Residue swaps in a nanobody against the UPF0102 protein ENP46_16745

The target here is the UPF0102 protein ENP46_16745 from Chloroflexota, and the binder is a nanobody, a single antibody domain that grips mainly through three loops, CDR1 to CDR3. Both the structures and the effects of each swap were computed by a structure prediction model, not measured, so whether any of these designs really binds is unknown. Residues are numbered sequentially along each chain, not by an antibody scheme.

Target sequence: MMDRRRLGTAGERLAARYLEGQGYRVLARNVRLPPWGEIDLVAERDGTLVLVEVRVRRGHAFGGALASIGPTKRTRMLRTALAYLATLGDAAPPARIDLVAVTLDRAGRPVHIIHITNAVEAE

Starting nanobody sequence: QVQLQESGGGLVQAGESLRLSCAASGGTFSRYAMGWFRQAPGKEREFVASITPTGGGQYAMDFVKGRFTISRDNSKNTLYLQMNSLKPEDTAVYYCAAGRAGYLSDREEEYDYWGQGTQVTVSS

In the modelled starting complex, CDR2 and CDR3 did most of the work. In CDR2, T52, P53 and T54 sat against the target's T87 and L88, while Q58 paired backbone to backbone with the target's R32. In CDR3, Y103 packed against the greasy residues L27, L49 and L88, and L104 against V31 and Y84. D106 paired through its backbone with L27. Two salt bridges flanked this region: the binder's R107 with the target's E20, and the binder's E110 with the target's R25.

The first variant carried three swaps, P53D and Q58K in CDR2 and R107N in CDR3. P53 had packed on L88, Q58 had paired with R32, and R107 had bridged to E20. The variant was predicted to bind far more weakly, and the running best stayed as it was. The model settled on no dependable placement, so there were no new contacts to read. One likely factor is that asparagine has no charge to offer E20, but the three swaps can't be separated.

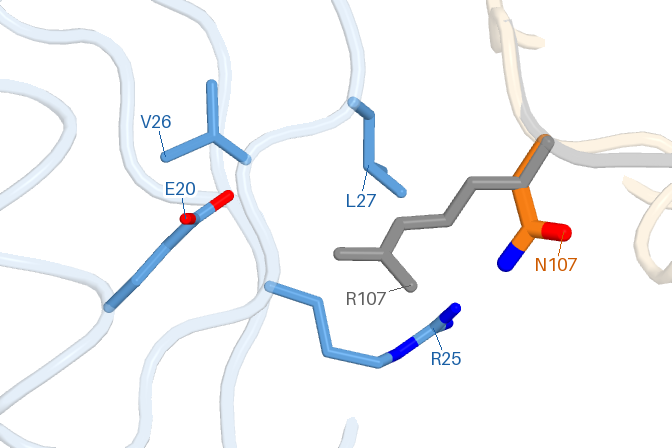
R107N, with the old side chain in gray, the new one in orange and the target's E20, R25, V26 and L27 in blue, the variant laid onto the earlier design's pose. In every panel, a dashed line is a polar contact in that particular model; only those that persist from model to model count as bonds in the text.

Next came L104W, S105L and R107Y, all in CDR3. L104 had packed on V31 and Y84, S105 had only brushed L27, and R107 had held its salt bridge with E20. This combination, too, was predicted to bind far more weakly and was set aside. Again the pose was unreliable. Tyrosine, like asparagine, is neutral, so losing the charge opposite E20 may have contributed, though the other two swaps could matter as much.

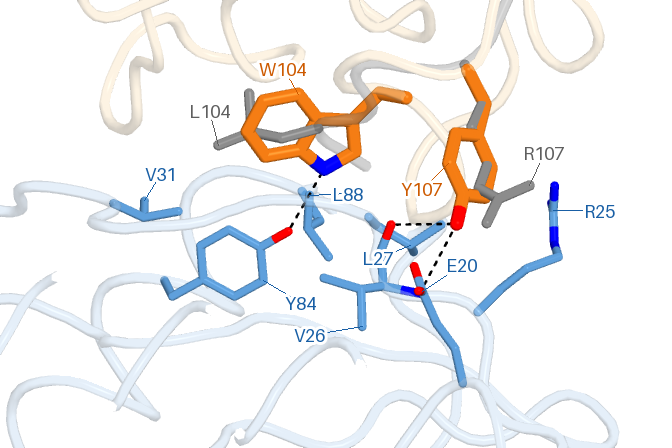
L104W and R107Y, with the target's E20, R25, V26, L27, V31, Y84 and L88.

A single swap followed, G99R, near the start of CDR3. G99 had made no steady contact with the target. The variant was predicted to bind more tightly, and it became the running best. Yet R99 made no steady contact either, so the contacts don't explain the gain.

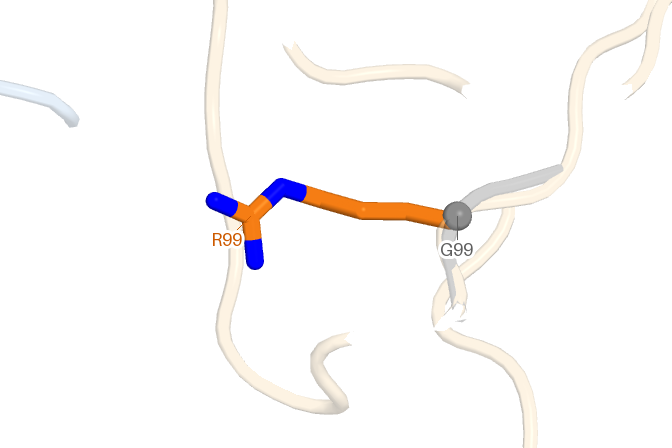
G99R, with no target residue close enough to be drawn.

G56R was tried alone on that design. G56, in CDR2, had lain lightly against R32, L33, P34 and T87. The prediction was much weaker binding, so the swap was not kept. No trustworthy pose emerged. A plausible reason is size: arginine is long and charged, and it replaced a residue with no side chain at a spot already close to the target.

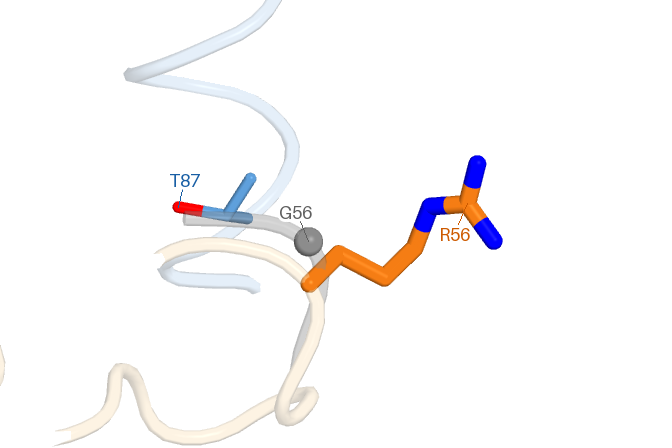
G56R, with the target's T87.

Another variant combined Q58W in CDR2 with G102W and Y103R in CDR3. Q58 had paired with R32 through its backbone, G102 had grazed L88 and A91, and Y103 had packed on L27, L49, L88 and P93. Predicted binding fell sharply, and the running best was unchanged. The model gave no reliable pose. Putting a charge where Y103 had met mostly greasy residues may have hurt, but two bulky tryptophans arrived with it.

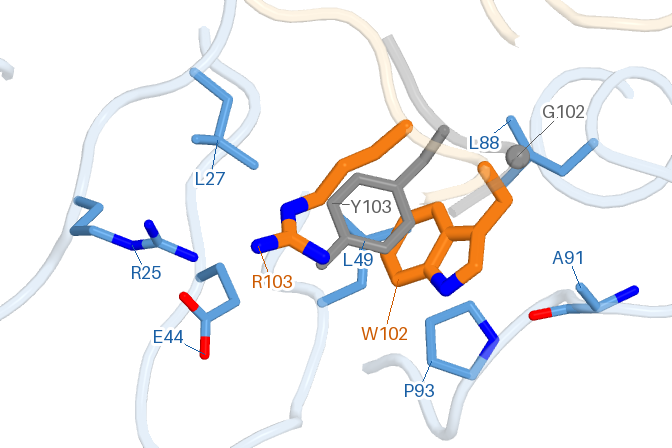
Y103R and G102W, with the target's R25, L27, E44, L49, L88, A91 and P93.

E110Y tested one end of CDR3 by itself. E110 had formed a salt bridge with the target's R25. The variant was predicted to bind far more weakly and was dropped, with no dependable pose. Here the swap stood alone, and the likely reason is simple: tyrosine carries no negative charge to answer R25.

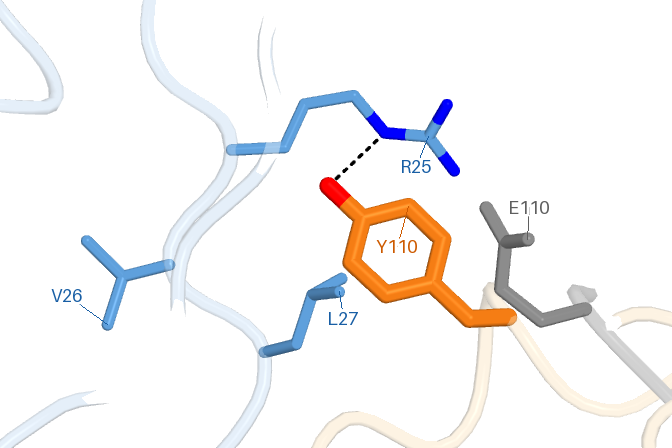
E110Y, with the target's R25, V26 and L27.

Y103I, also a lone swap, replaced the tyrosine that packed on L27, L49, L88 and P93. It was predicted to bind far more weakly, and the running best stood. Isoleucine is greasy too, so the result is not obvious from character alone, and without a reliable pose the contacts offer no explanation.

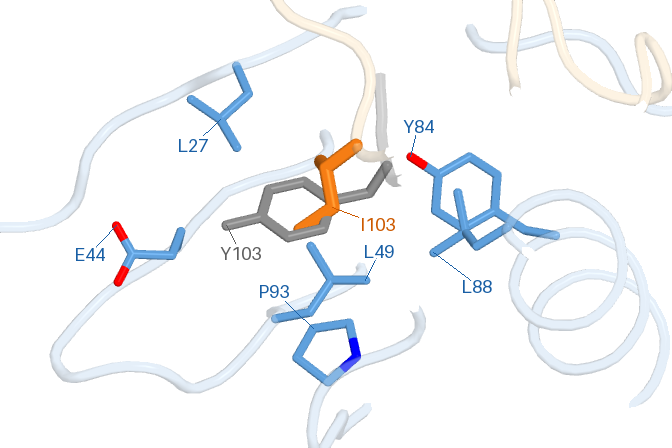
Y103I, with the target's L27, E44, L49, Y84, L88 and P93.

The variant after that joined G57L in CDR2 to Y103P and E109T in CDR3. G57 had skimmed R32, L33 and T87, Y103 had its greasy packing, and E109 had touched nothing steadily. This one was predicted to bind more tightly and became the running best. The pose shifted. P103 still packed on L49, L88 and P93 but no longer on L27, which R99 now packed against. T52 and Q58 gained side-chain hydrogen bonds to the backbones of T87 and R29, while Q58 lost its pairing with R32 and Y59 its packing on A28 and R29. The new polar contacts may account for some of the gain, but no single swap can be credited.

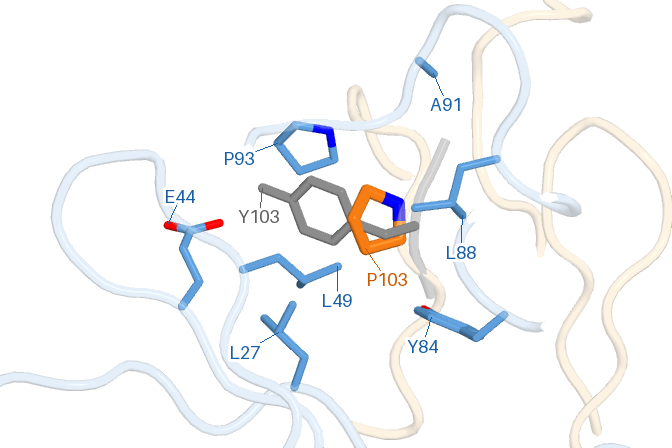
Y103P, with the target's L27, E44, L49, Y84, L88, A91 and P93.

T54L, L104E and D106E came together next. T54 had paired with T87 through its backbone and also bonded to it through its side chain. L104 had packed on Y84 and bonded to it through its backbone. D106 had paired with L27, packed on A28 and reached the backbone of R29. The variant was predicted to bind far more weakly and was not carried forward. L54 kept its backbone pairing and packed on T87 and G89, E104 still held Y84, and E106 kept only its pairing with L27. L57 gained packing on V31, Y84 and T87, but T52 and Q58 lost hydrogen bonds and R99 left L27. Those losses may outweigh the gains.

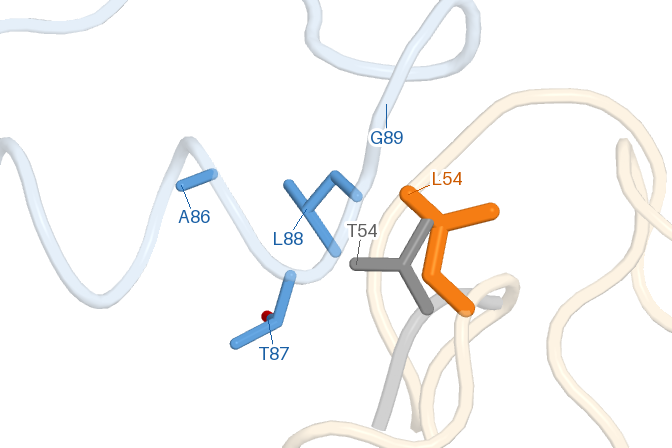
T54L, with the target's A86, T87, L88 and G89.

L104Y then changed position 104 alone, where leucine had held Y84 by packing and a backbone hydrogen bond. Predicted binding dropped a great deal, and the running best remained. Y104 packed on A28 instead, giving up both contacts with Y84. T52 and Q58 again lost hydrogen bonds, although L57 picked up packing on L33, Y84 and T87. The larger tyrosine probably did not fit where leucine had sat.

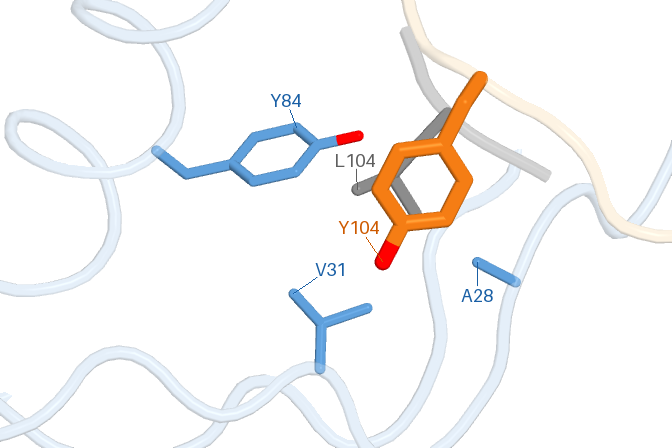
L104Y, with the target's A28, V31 and Y84.

R31Y, D106M and R107I were swapped at once. R31, in CDR1, had packed on D90 and bonded to its backbone, D106 had the contacts described above, and R107 had bridged to E20 and packed on V26. The variant was predicted to bind far more weakly and went no further. Y31 only skimmed A91, M106 kept its pairing with L27 and packed on V26, and I107 packed on L27. R99 also lost its packing on L27 and a salt bridge with E44. Greasy isoleucine cannot replace the charge facing E20, which probably contributed.

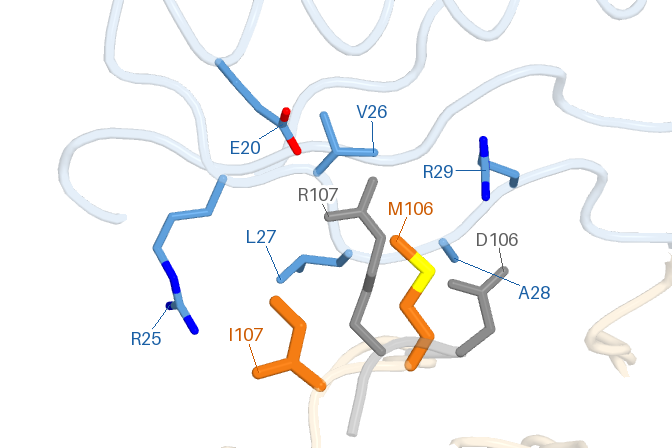
D106M and R107I, with the target's E20, R25, V26, L27, A28 and R29.

S105W, R107S and E110D formed another CDR3 set. S105 had packed on L27 and bonded to its backbone, R107 had bridged to E20, and E110 had bridged to R25 while packing on L27. Much weaker binding was predicted, the running best held, and no dependable pose came out. Serine's lack of charge opposite E20 is a likely contributor. Aspartate keeps the charge of E110 but is shorter, and its own effect is hidden in the group.

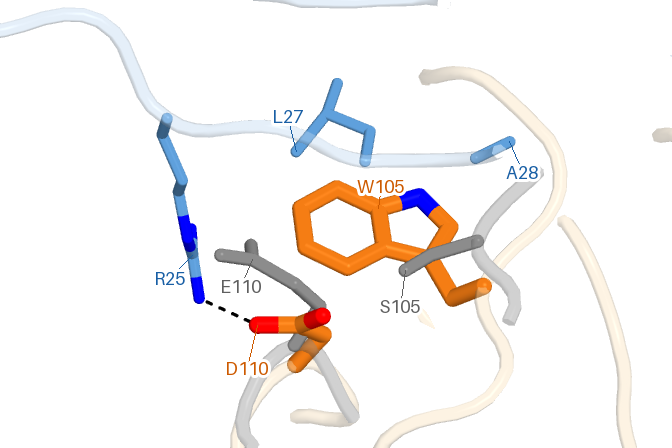
S105W and E110D, with the target's R25, L27 and A28.

P53V was a single swap at the CDR2 residue that packed on L88. Predicted binding was essentially unchanged, so the running best was kept. V53 packed on L88 just as proline had, which fits one small greasy residue standing in for another. Around it, L57 gained packing on L33, Y84 and T87, while Q58 lost its bond to R29 and L104 its packing on Y84.

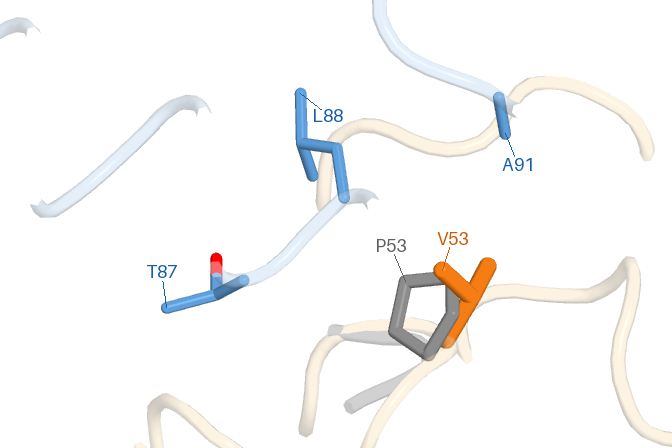
P53V, with the target's T87, L88 and A91.

T54V, L57I and D106S were made together. T54 had met T87 through both backbone and side chain, L57 had grazed R32, and D106 had paired with L27 while also touching A28 and R29. The variant was predicted to bind more tightly and took over as the running best. V54 kept the backbone pairing and packing on T87, I57 still only grazed R32, and S106 kept just its pairing with L27. R31 now packed on A91, and T52 on Y84. This extra packing may have helped, but the contributions of the three swaps remain unresolved.

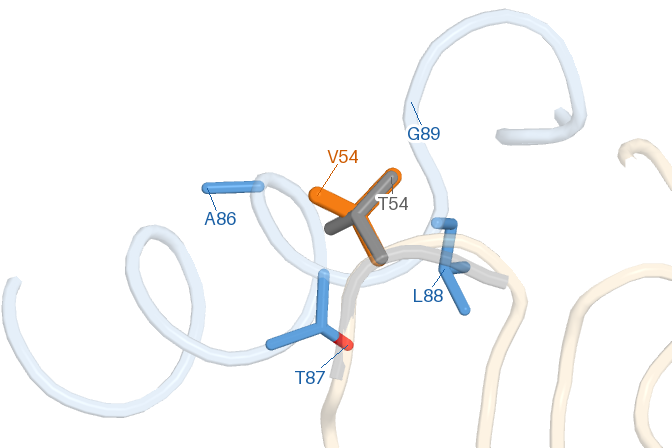
T54V, with the target's A86, T87, L88 and G89.

R31S, V54S and R107I were then combined. R31 had bonded to the backbone of D90 and packed on A91, V54 had paired with and packed on T87, and R107 had bridged to E20. The variant was predicted to bind far more weakly, leaving the running best in place, and its pose could not be trusted. Losing the positive charge opposite E20 again looks like a probable factor, though not an isolated one.

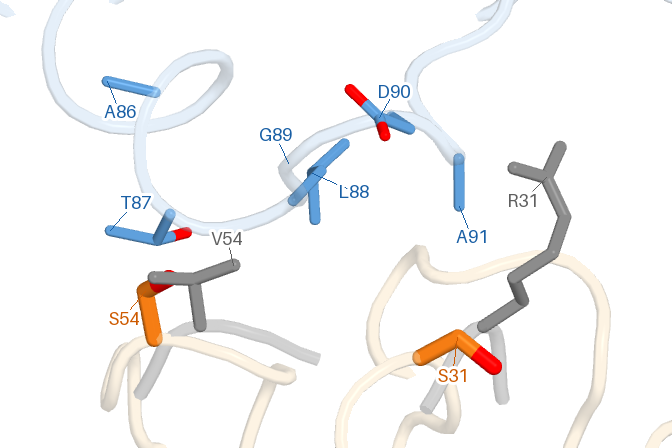
V54S and R31S, with the target's A86, T87, L88, G89, D90 and A91.

That was the last trial, so the overall best is the design with T54V, G57I, G99R, Y103P, D106S and E109T relative to the start. It was predicted to bind far more tightly than the starting nanobody, with a confident modelled interface.

Final nanobody sequence: QVQLQESGGGLVQAGESLRLSCAASGGTFSRYAMGWFRQAPGKEREFVASITPVGGIQYAMDFVKGRFTISRDNSKNTLYLQMNSLKPEDTAVYYCAARRAGPLSSRETEYDYWGQGTQVTVSS

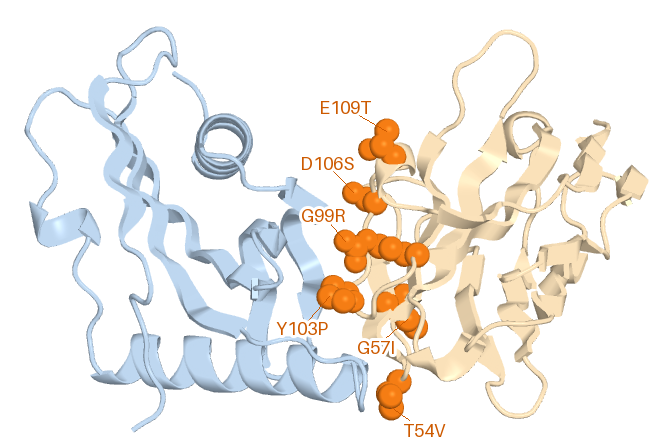
The whole final complex, with the target in pale blue, the binder in pale orange and the side chains that differ from the start as orange spheres.

What does this target want from a binder? The predictions favor charges that match its own. An acid at 110 facing the target's R25 has the clearest support, since E110Y failed alone. A positive residue at 107 facing E20 is also favored: every neutral replacement came out far weaker, though always alongside other swaps. R99 helped when introduced alone, and in the final model it bridges to E44 and packs on L27.

Around the target's Y84, T87, L88 and P93, modest greasy side chains are favored. Leucine suits 104, where tyrosine alone was much weaker and tryptophan and glutamate failed in groups. Proline or valine serves equally at 53. Valine at 54 and proline at 103 belong to improved designs, but neither was tested alone, and isoleucine at 103 shows that greasiness by itself is not enough. Serine at 106 is acceptable in the final design, where its backbone pairing with L27 remains.

The predictions advise against arginine at 56. They also give reason for caution, not proof, about replacing R31, which reaches D90, or placing bulky residues at 58, 102 and 105, since those swaps were only tried in groups.